User: The target is the ribonuclease P protein component from Cytophagales.

Target sequence: MGFSLKKHEILRSKKSIQELFENGSSFFLYPFKTFYLPNTGETCTQVLFTVPKKYFKKAVDRNLVRRRMREAYRLNKNALNSAQNESLSLSIALIYISKSKLSFNEIDDKLKQVIVRLNKVQS

Starting binder: DVDEAVDIMREYHPDTVEAIKNGKISKEEFFQKFRKFFKAFGGENEEEAKKLAKELFEKVKNE

The two are predicted to dock like this:
């Protein structure tokens, strides 16, 4: 069992990303605006980690936050039902909405709440 | 906030951004296609979503 975040778990398809933002459902749990859309069942759950330029002009800051988001997801993905069962697979976008560079522990805490909420939307 | 929505649209929906610039999609068509997206940024309020869509459309068109 691995906590690695593999390339196929990263949402990269232009078509899939466009469909997610066009048709996806959403909710907000500070600092994350979360979009989600069921996959057709041919792929695993895939996640996009994005930090709008509005909040951080410097790429180094956006990359730092994005890395913390990716790390928190990597460590917590086993608690996400869609990550453990391909019949429940989702396309997910986590959009960071804050001017603050939250610490890893703060991001980890909030991401756990997002996972609980994502599990509820599938029940 | 319109700037958050603009960042997402420019990065992840560039074909739509080009359609706006080229006059290939109207404001109304754009809002109807992205209604859920703009409600996400407008607090699930239809009028705020319409306002955000209009602002984004004009911002892209006038660049």
């Amino acid at each position: 069992m691995g906590f690695s975040l593999k390339k196929h778990e990263i949402l990269r398809s232009k078509k899939s990303i466009q469909e997610l933002f066009e048709n996806g459902s959403s909710f907000f749990l500070y600092p994350f605006k979360t979009f989600y859309l069921p996959n057709t069942g041919e792929t695993c759950t895939q996640v996009l980690f994005t930090v709008p330029k509005k909040y951080f002009k410097k790429a180094v800051d956006r990359n730092l936050v994005r890395r913390r988001m990716r790390e928190a997801y990597r460590l917590n993905k086993n608690a996400l039902n869609s990550a453990q069962n391909e019949s429940l697979s989702l396309s997910i976008a986590l959009i960071y909405i804050s001017k603050s560079k939250l610490s890893f522990n703060e991001i980890d805490d909030k991401l756990k709440q997002v996972i609980v909420r994502l599990n509820k939307v599938q029940s | 906030d319109v700037d958050e929505a603009v960042d997402i649209m420019r990065e992840y929906h560039p074909d739509t951004v080009e359609a706006i610039k080229n006059g290939k999609i109207s404001k109304e068509e754009f809002f109807q296609k992205f209604r859920k997206f703009f409600k996400a940024f407008g607090g699930e309020n239809e009028e705020e979503a319409k306002k955000l869509a209009k602002e984004l459309f004009e911002k892209v068109k006038n660049e």

All structures and binding outcomes here are computed, not measured.

Give me a call on the binder mutant Pro14Lys with Ala40Leu: keep, cut, or indifferent?

Expert: Cut; predicted binding worsens greatly. Binder Pro14 only grazes target Lys14 and Gln18, while Ala40 rests on target Phe35 and hydrogen-bonds through its backbone to target Lys33. Leucine may crowd that spot, but the mutant has no reliable pose to confirm it.

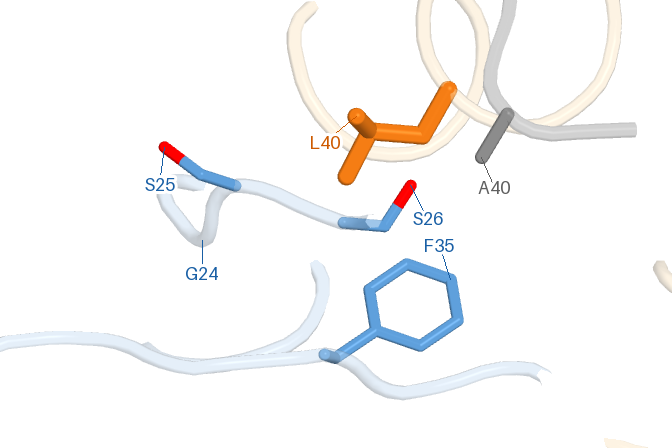
Ala40Leu, old side chain gray and new orange, with target Gly24, Ser25, Ser26 and Phe35 in blue. In every panel, a dashed line is a polar contact in that particular model; a bond that most other predictions lack is treated as absent in the text.

User: Up, down, or flat: how does Glu4Pro with Ala40Ile affect predicted binding?

Expert: Far down, with no dependable placement. Binder Glu4 hydrogen-bonds to target Tyr55 and touches Ile97. Proline could disturb the first helix, or branched isoleucine could fit poorly beside target Phe35.

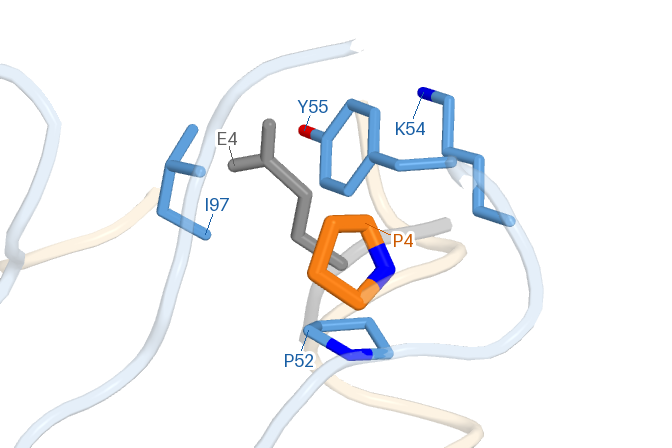
Glu4Pro beside target Pro52, Lys54, Tyr55 and Ile97.

User: Is the Tyr12Asn mutant predicted to be the better binder?

Expert: No, predicted much worse, and its pose is uncertain. The tyrosine lies against target Ile17, Phe21, Leu48 and Thr50, hydrogen-bonding to the last. This parent sequence apparently depends on coverage that small, polar asparagine cannot supply.

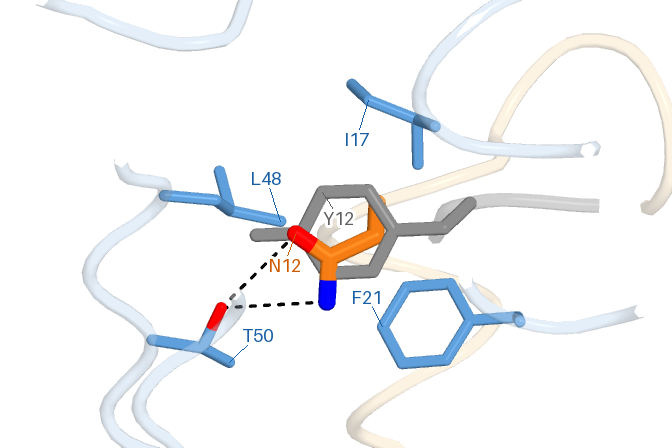
Tyr12Asn with target Ile17, Phe21, Leu48 and Thr50.

User: Classify predicted binding with Lys33Leu, Lys36Phe and Ala40Arg as increased, decreased, or unchanged.

Expert: Sharply decreased. Binder Lys33 touches target Glu22, and Lys36 hydrogen-bonds to target Ser25 and the Asn23 backbone. Phenylalanine cannot make those bonds, though without a trustworthy pose all three replacements remain suspects.

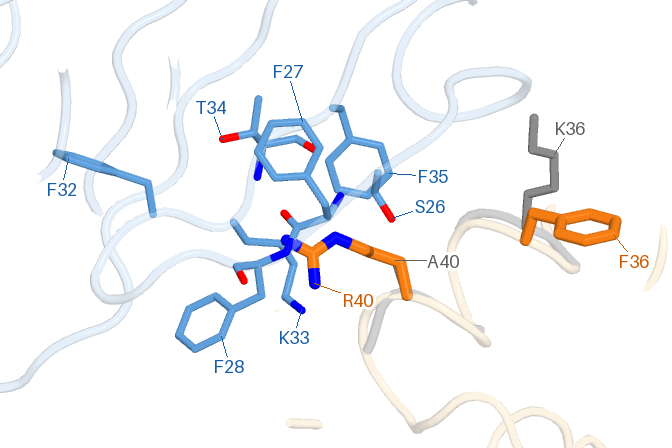
Lys36Phe and Ala40Arg overlaid on the earlier pose, near target Ser26, Phe28, Lys33 and Phe35.

User: Keep, cut, or indifferent on Asp3Tyr, Asp15Glu and Lys33Tyr?

Expert: Cut; modelled binding is far poorer, with no clear pose. In the parent sequence, Asp3 touches target Lys54, Asp15 forms a salt bridge with target Lys14, and Lys33 meets target Glu22. The tyrosines may sacrifice useful charge pairing.

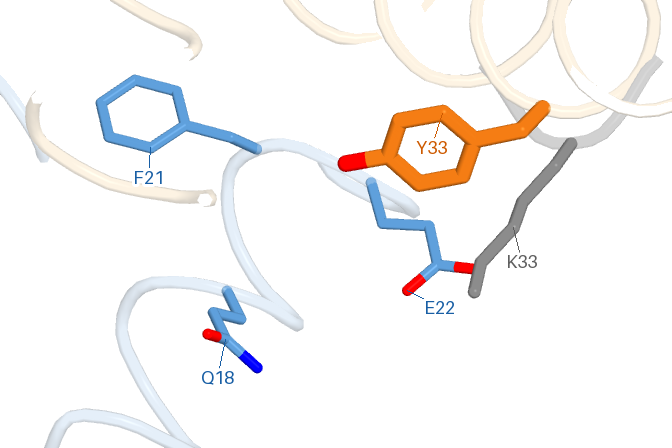
Lys33Tyr overlaid on the earlier pose, near target Gln18, Phe21 and Glu22.

User: Up, down, or flat for Asp3Lys, Ile8Tyr and Lys36Leu?

Expert: Steeply down in the prediction. Lysine at position 3 could repel target Lys54, tyrosine could overfill Ile8's place against target Phe21 and Ile95, and leucine lacks Lys36's hydrogen-bonding group. No reliable pose distinguishes these possibilities.

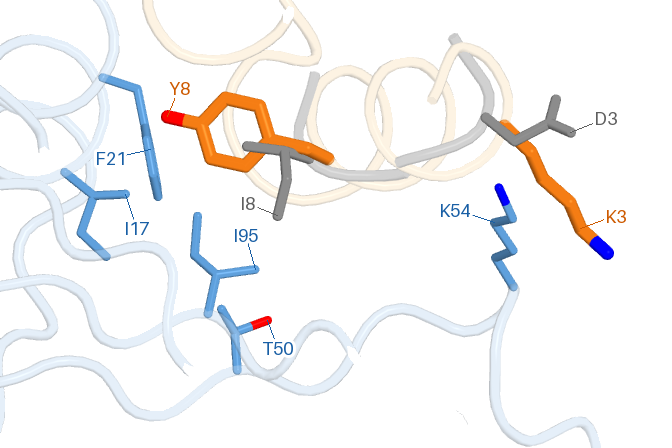
Ile8Tyr and Asp3Lys overlaid on the earlier pose, near target Phe21, Lys54 and Ile95.

User: Do Asp7Ser, Asp15Arg and Phe37His make a better predicted binder?

Expert: No, predicted far worse, with placement unresolved. Binder Asp7 hydrogen-bonds to the backbone of target Lys53 and Lys54, which serine may not reach. Arginine reverses the charge facing target Lys14, and histidine brings polarity to target Phe21 and Phe35. Any could contribute.

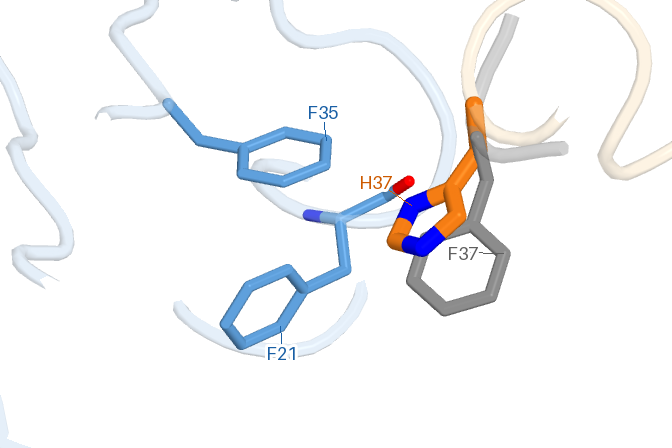
Phe37His overlaid on the earlier pose, with target Phe21 and Phe35.

User: Classify binding with Asp15Glu, Phe34His and Lys36Glu.

Expert: Greatly decreased, as computed, and no convincing pose emerges. Binder Phe34 leans on target Glu22, and Lys36 donates a hydrogen bond to the neighboring backbone. Glutamate at position 36 would lose that bond and might repel Glu22, but its effect is not isolated.

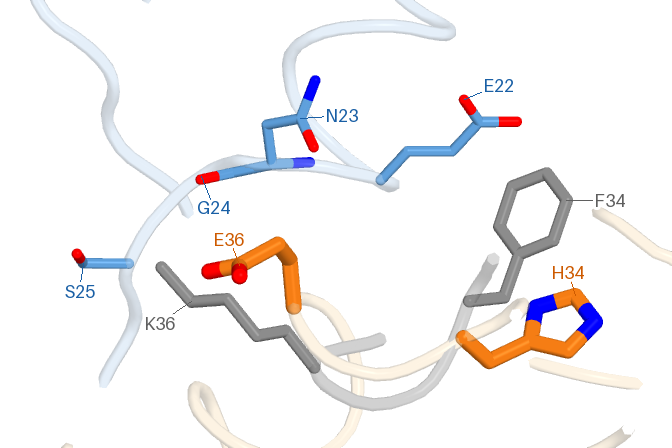
Lys36Glu and Phe34His beside target Glu22, Asn23, Gly24 and Ser25.

User: Your call on Glu4Ile: keep, cut, or indifferent?

Expert: Keep; predicted binding improves. Glutamate's contacts with target Tyr55 and Ile97 give way to packing against Pro52 and Lys54, whose ring and long carbon chain plausibly suit isoleucine. Binder Asp3 gains a salt bridge to target Lys54, and Tyr12 a backbone hydrogen bond to target Gln18. This becomes the parent sequence.

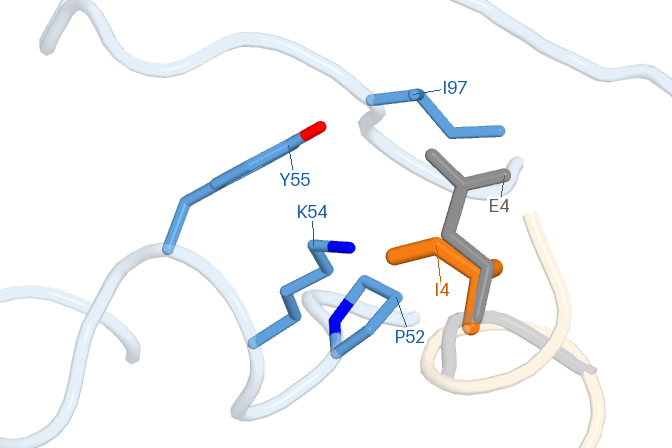
Glu4Ile beside target Pro52, Lys54, Tyr55 and Ile97.

User: Up, down, or flat for Tyr12Asn on this parent sequence?

Expert: Predicted binding goes far down. Asparagine retains the hydrogen bond to target Thr50 but loses the ring's packing. Binder His13 picks up target Ile17 and Phe21, apparently without compensating, while its bond to target Gln18 and Lys36's to target Ser25 disappear.

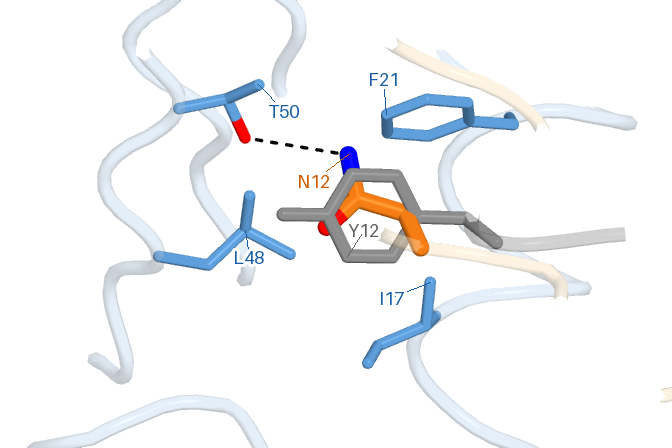
Tyr12Asn among target Ile17, Phe21, Leu48 and Thr50.

User: Is Asp3Glu with His13Leu predicted to bind better?

Expert: Yes, predicted better, and both enter the parent sequence. Leu13 trades histidine's hydrogen bond to the target Gln18 backbone for contact with target Phe21, which binder Phe34 now reaches and Tyr12 leaves. Glu3 touches target Lys54 without the salt bridge. Nonpolar packing may outweigh the lost polar bonds, though neither replacement is tested alone.

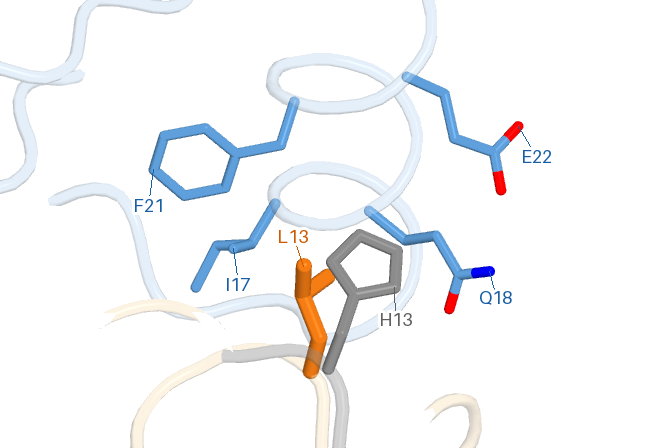
His13Leu with target Ile17, Gln18, Phe21 and Glu22.

User: Classify binding with Tyr12Phe, Lys36Arg and Ala40Val.

Expert: Strongly decreased in the prediction. Phe12 keeps tyrosine's packing and adds target Phe21, but loses the Thr50 hydrogen bond; binder Glu11 makes one instead. Arg36 preserves lysine's contacts. Val40 touches target Ser26, Lys33 and Phe35 but loses the backbone bond to Lys33. Binder Phe41 also leaves that lysine, and Phe34 leaves target Phe21, suggesting a displaced third helix.

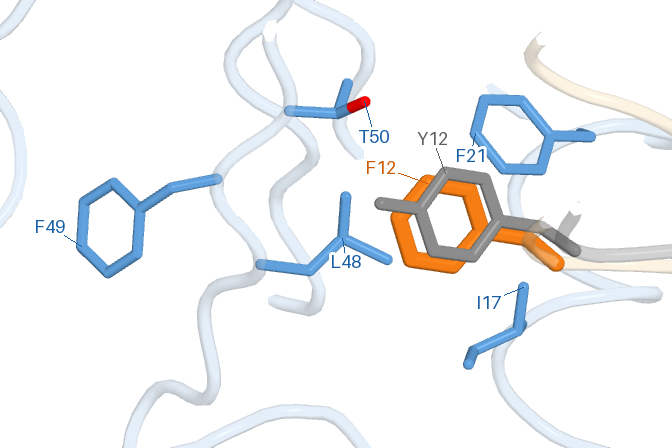
Tyr12Phe with target Ile17, Phe21, Leu48, Phe49 and Thr50.

User: Keep, cut, or indifferent on Glu11His?

Expert: Indifferent; predicted binding is about flat, so the parent sequence stays. Neither side chain holds a lasting target contact. Elsewhere, binder Tyr12 regains target Phe21, while Asp7 loses some hold on target Lys53 and Lys54.

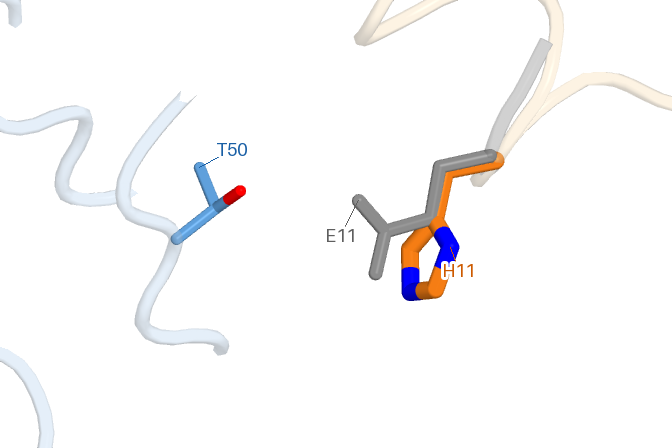
Glu11His near target Thr50.

User: Up, down, or flat for Glu3Leu, Tyr12Met and Phe37Leu?

Expert: Far down, as modelled. Both leucines keep their predecessors' partners. Met12 touches target Phe21 and Leu48 but gives up Ile17 and Thr50, and binder Ile8 loses target Ile95. The central packing may be looser.

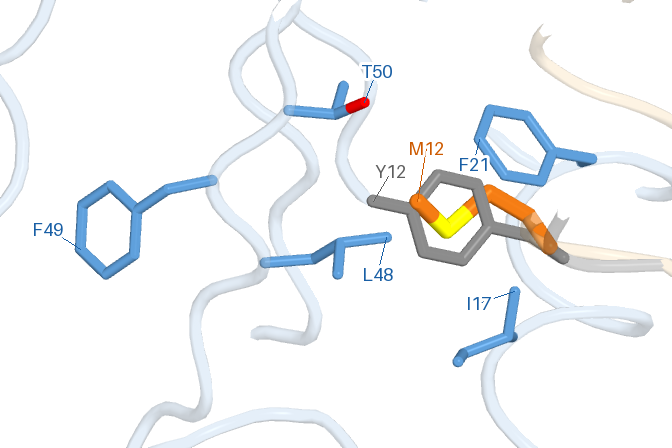
Tyr12Met with target Ile17, Phe21, Leu48, Phe49 and Thr50.

User: Is Leu13Val with Phe37Ser the better predicted binder?

Expert: No, predicted much worse. Both smaller side chains stop packing against target Phe21. Ser37 still touches target Phe35 and hydrogen-bonds to the Phe21 backbone, probably a poor exchange for covering that ring.

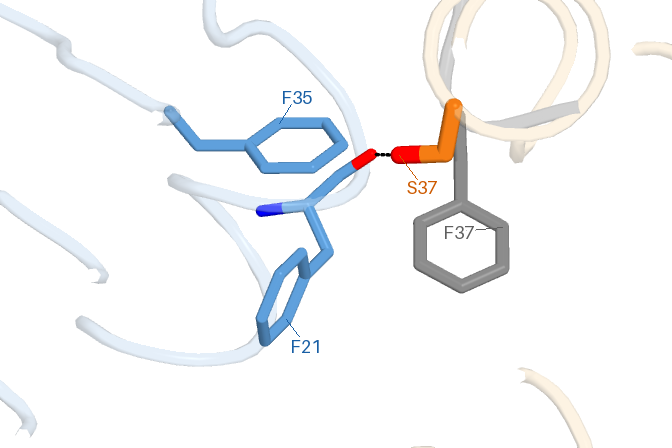
Phe37Ser beside target Phe21 and Phe35.

User: Classify binding with Tyr12Asn, Phe30Leu and Phe34Tyr.

Expert: Increased, by prediction, so all three are kept. Tyr34 adds target Gln18 to phenylalanine's contacts with Phe21 and Glu22, and binder Glu3 gains a salt bridge to target Lys54. Asn12 touches only target Leu48, and position 30 makes no persistent contact before or after. Binder Leu13 and Tyr34 may make the ring at position 12 dispensable, but the contacts do not fully explain the gain.

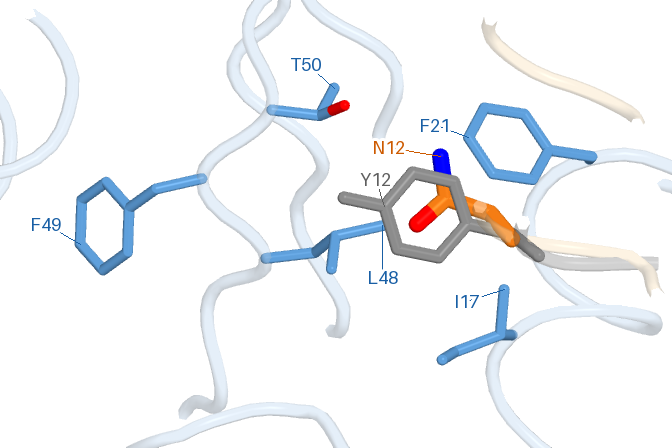
Tyr12Asn with target Ile17, Phe21, Leu48, Phe49 and Thr50.

User: Which design is best overall?

Expert: The one carrying Asp3Glu, Glu4Ile, Tyr12Asn, His13Leu, Phe30Leu and Phe34Tyr, predicted to bind far better than the start: DVEIAVDIMRENLPDTVEAIKNGKISKEELFQKYRKFFKAFGGENEEEAKKLAKELFEKVKNE

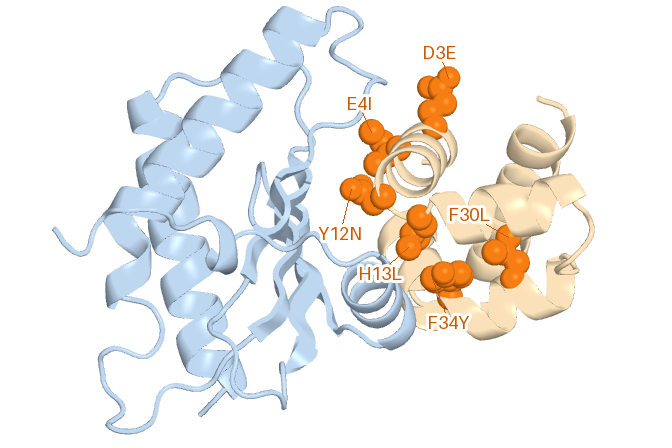
The final complex, target pale blue and binder pale orange, with changed side chains as orange spheres.

User: What does this target want from a binder?

Expert: The predictions favor covering target Phe21 with nonpolar or aromatic side chains, here binder Ile8, Leu13, Tyr34 and Phe37, with Phe37 and Phe41 against target Phe35. At the target's Pro52 to Lys54 loop, they favor isoleucine at binder position 4 amid acidic residues at 1, 3 and 7. Binder Asp15 and Lys33 pair with target Lys14 and Glu22, while binder Lys36 and Ala40 supply hydrogen bonds.

They disfavor enlarging Ala40, shrinking Phe37, reversing interface charges or putting proline in the first helix, although that evidence comes from combined replacements. Position 12 depends on context: asparagine alone sharply lowers predicted binding, and appears in an improved design only alongside Leu13, Leu30 and Tyr34.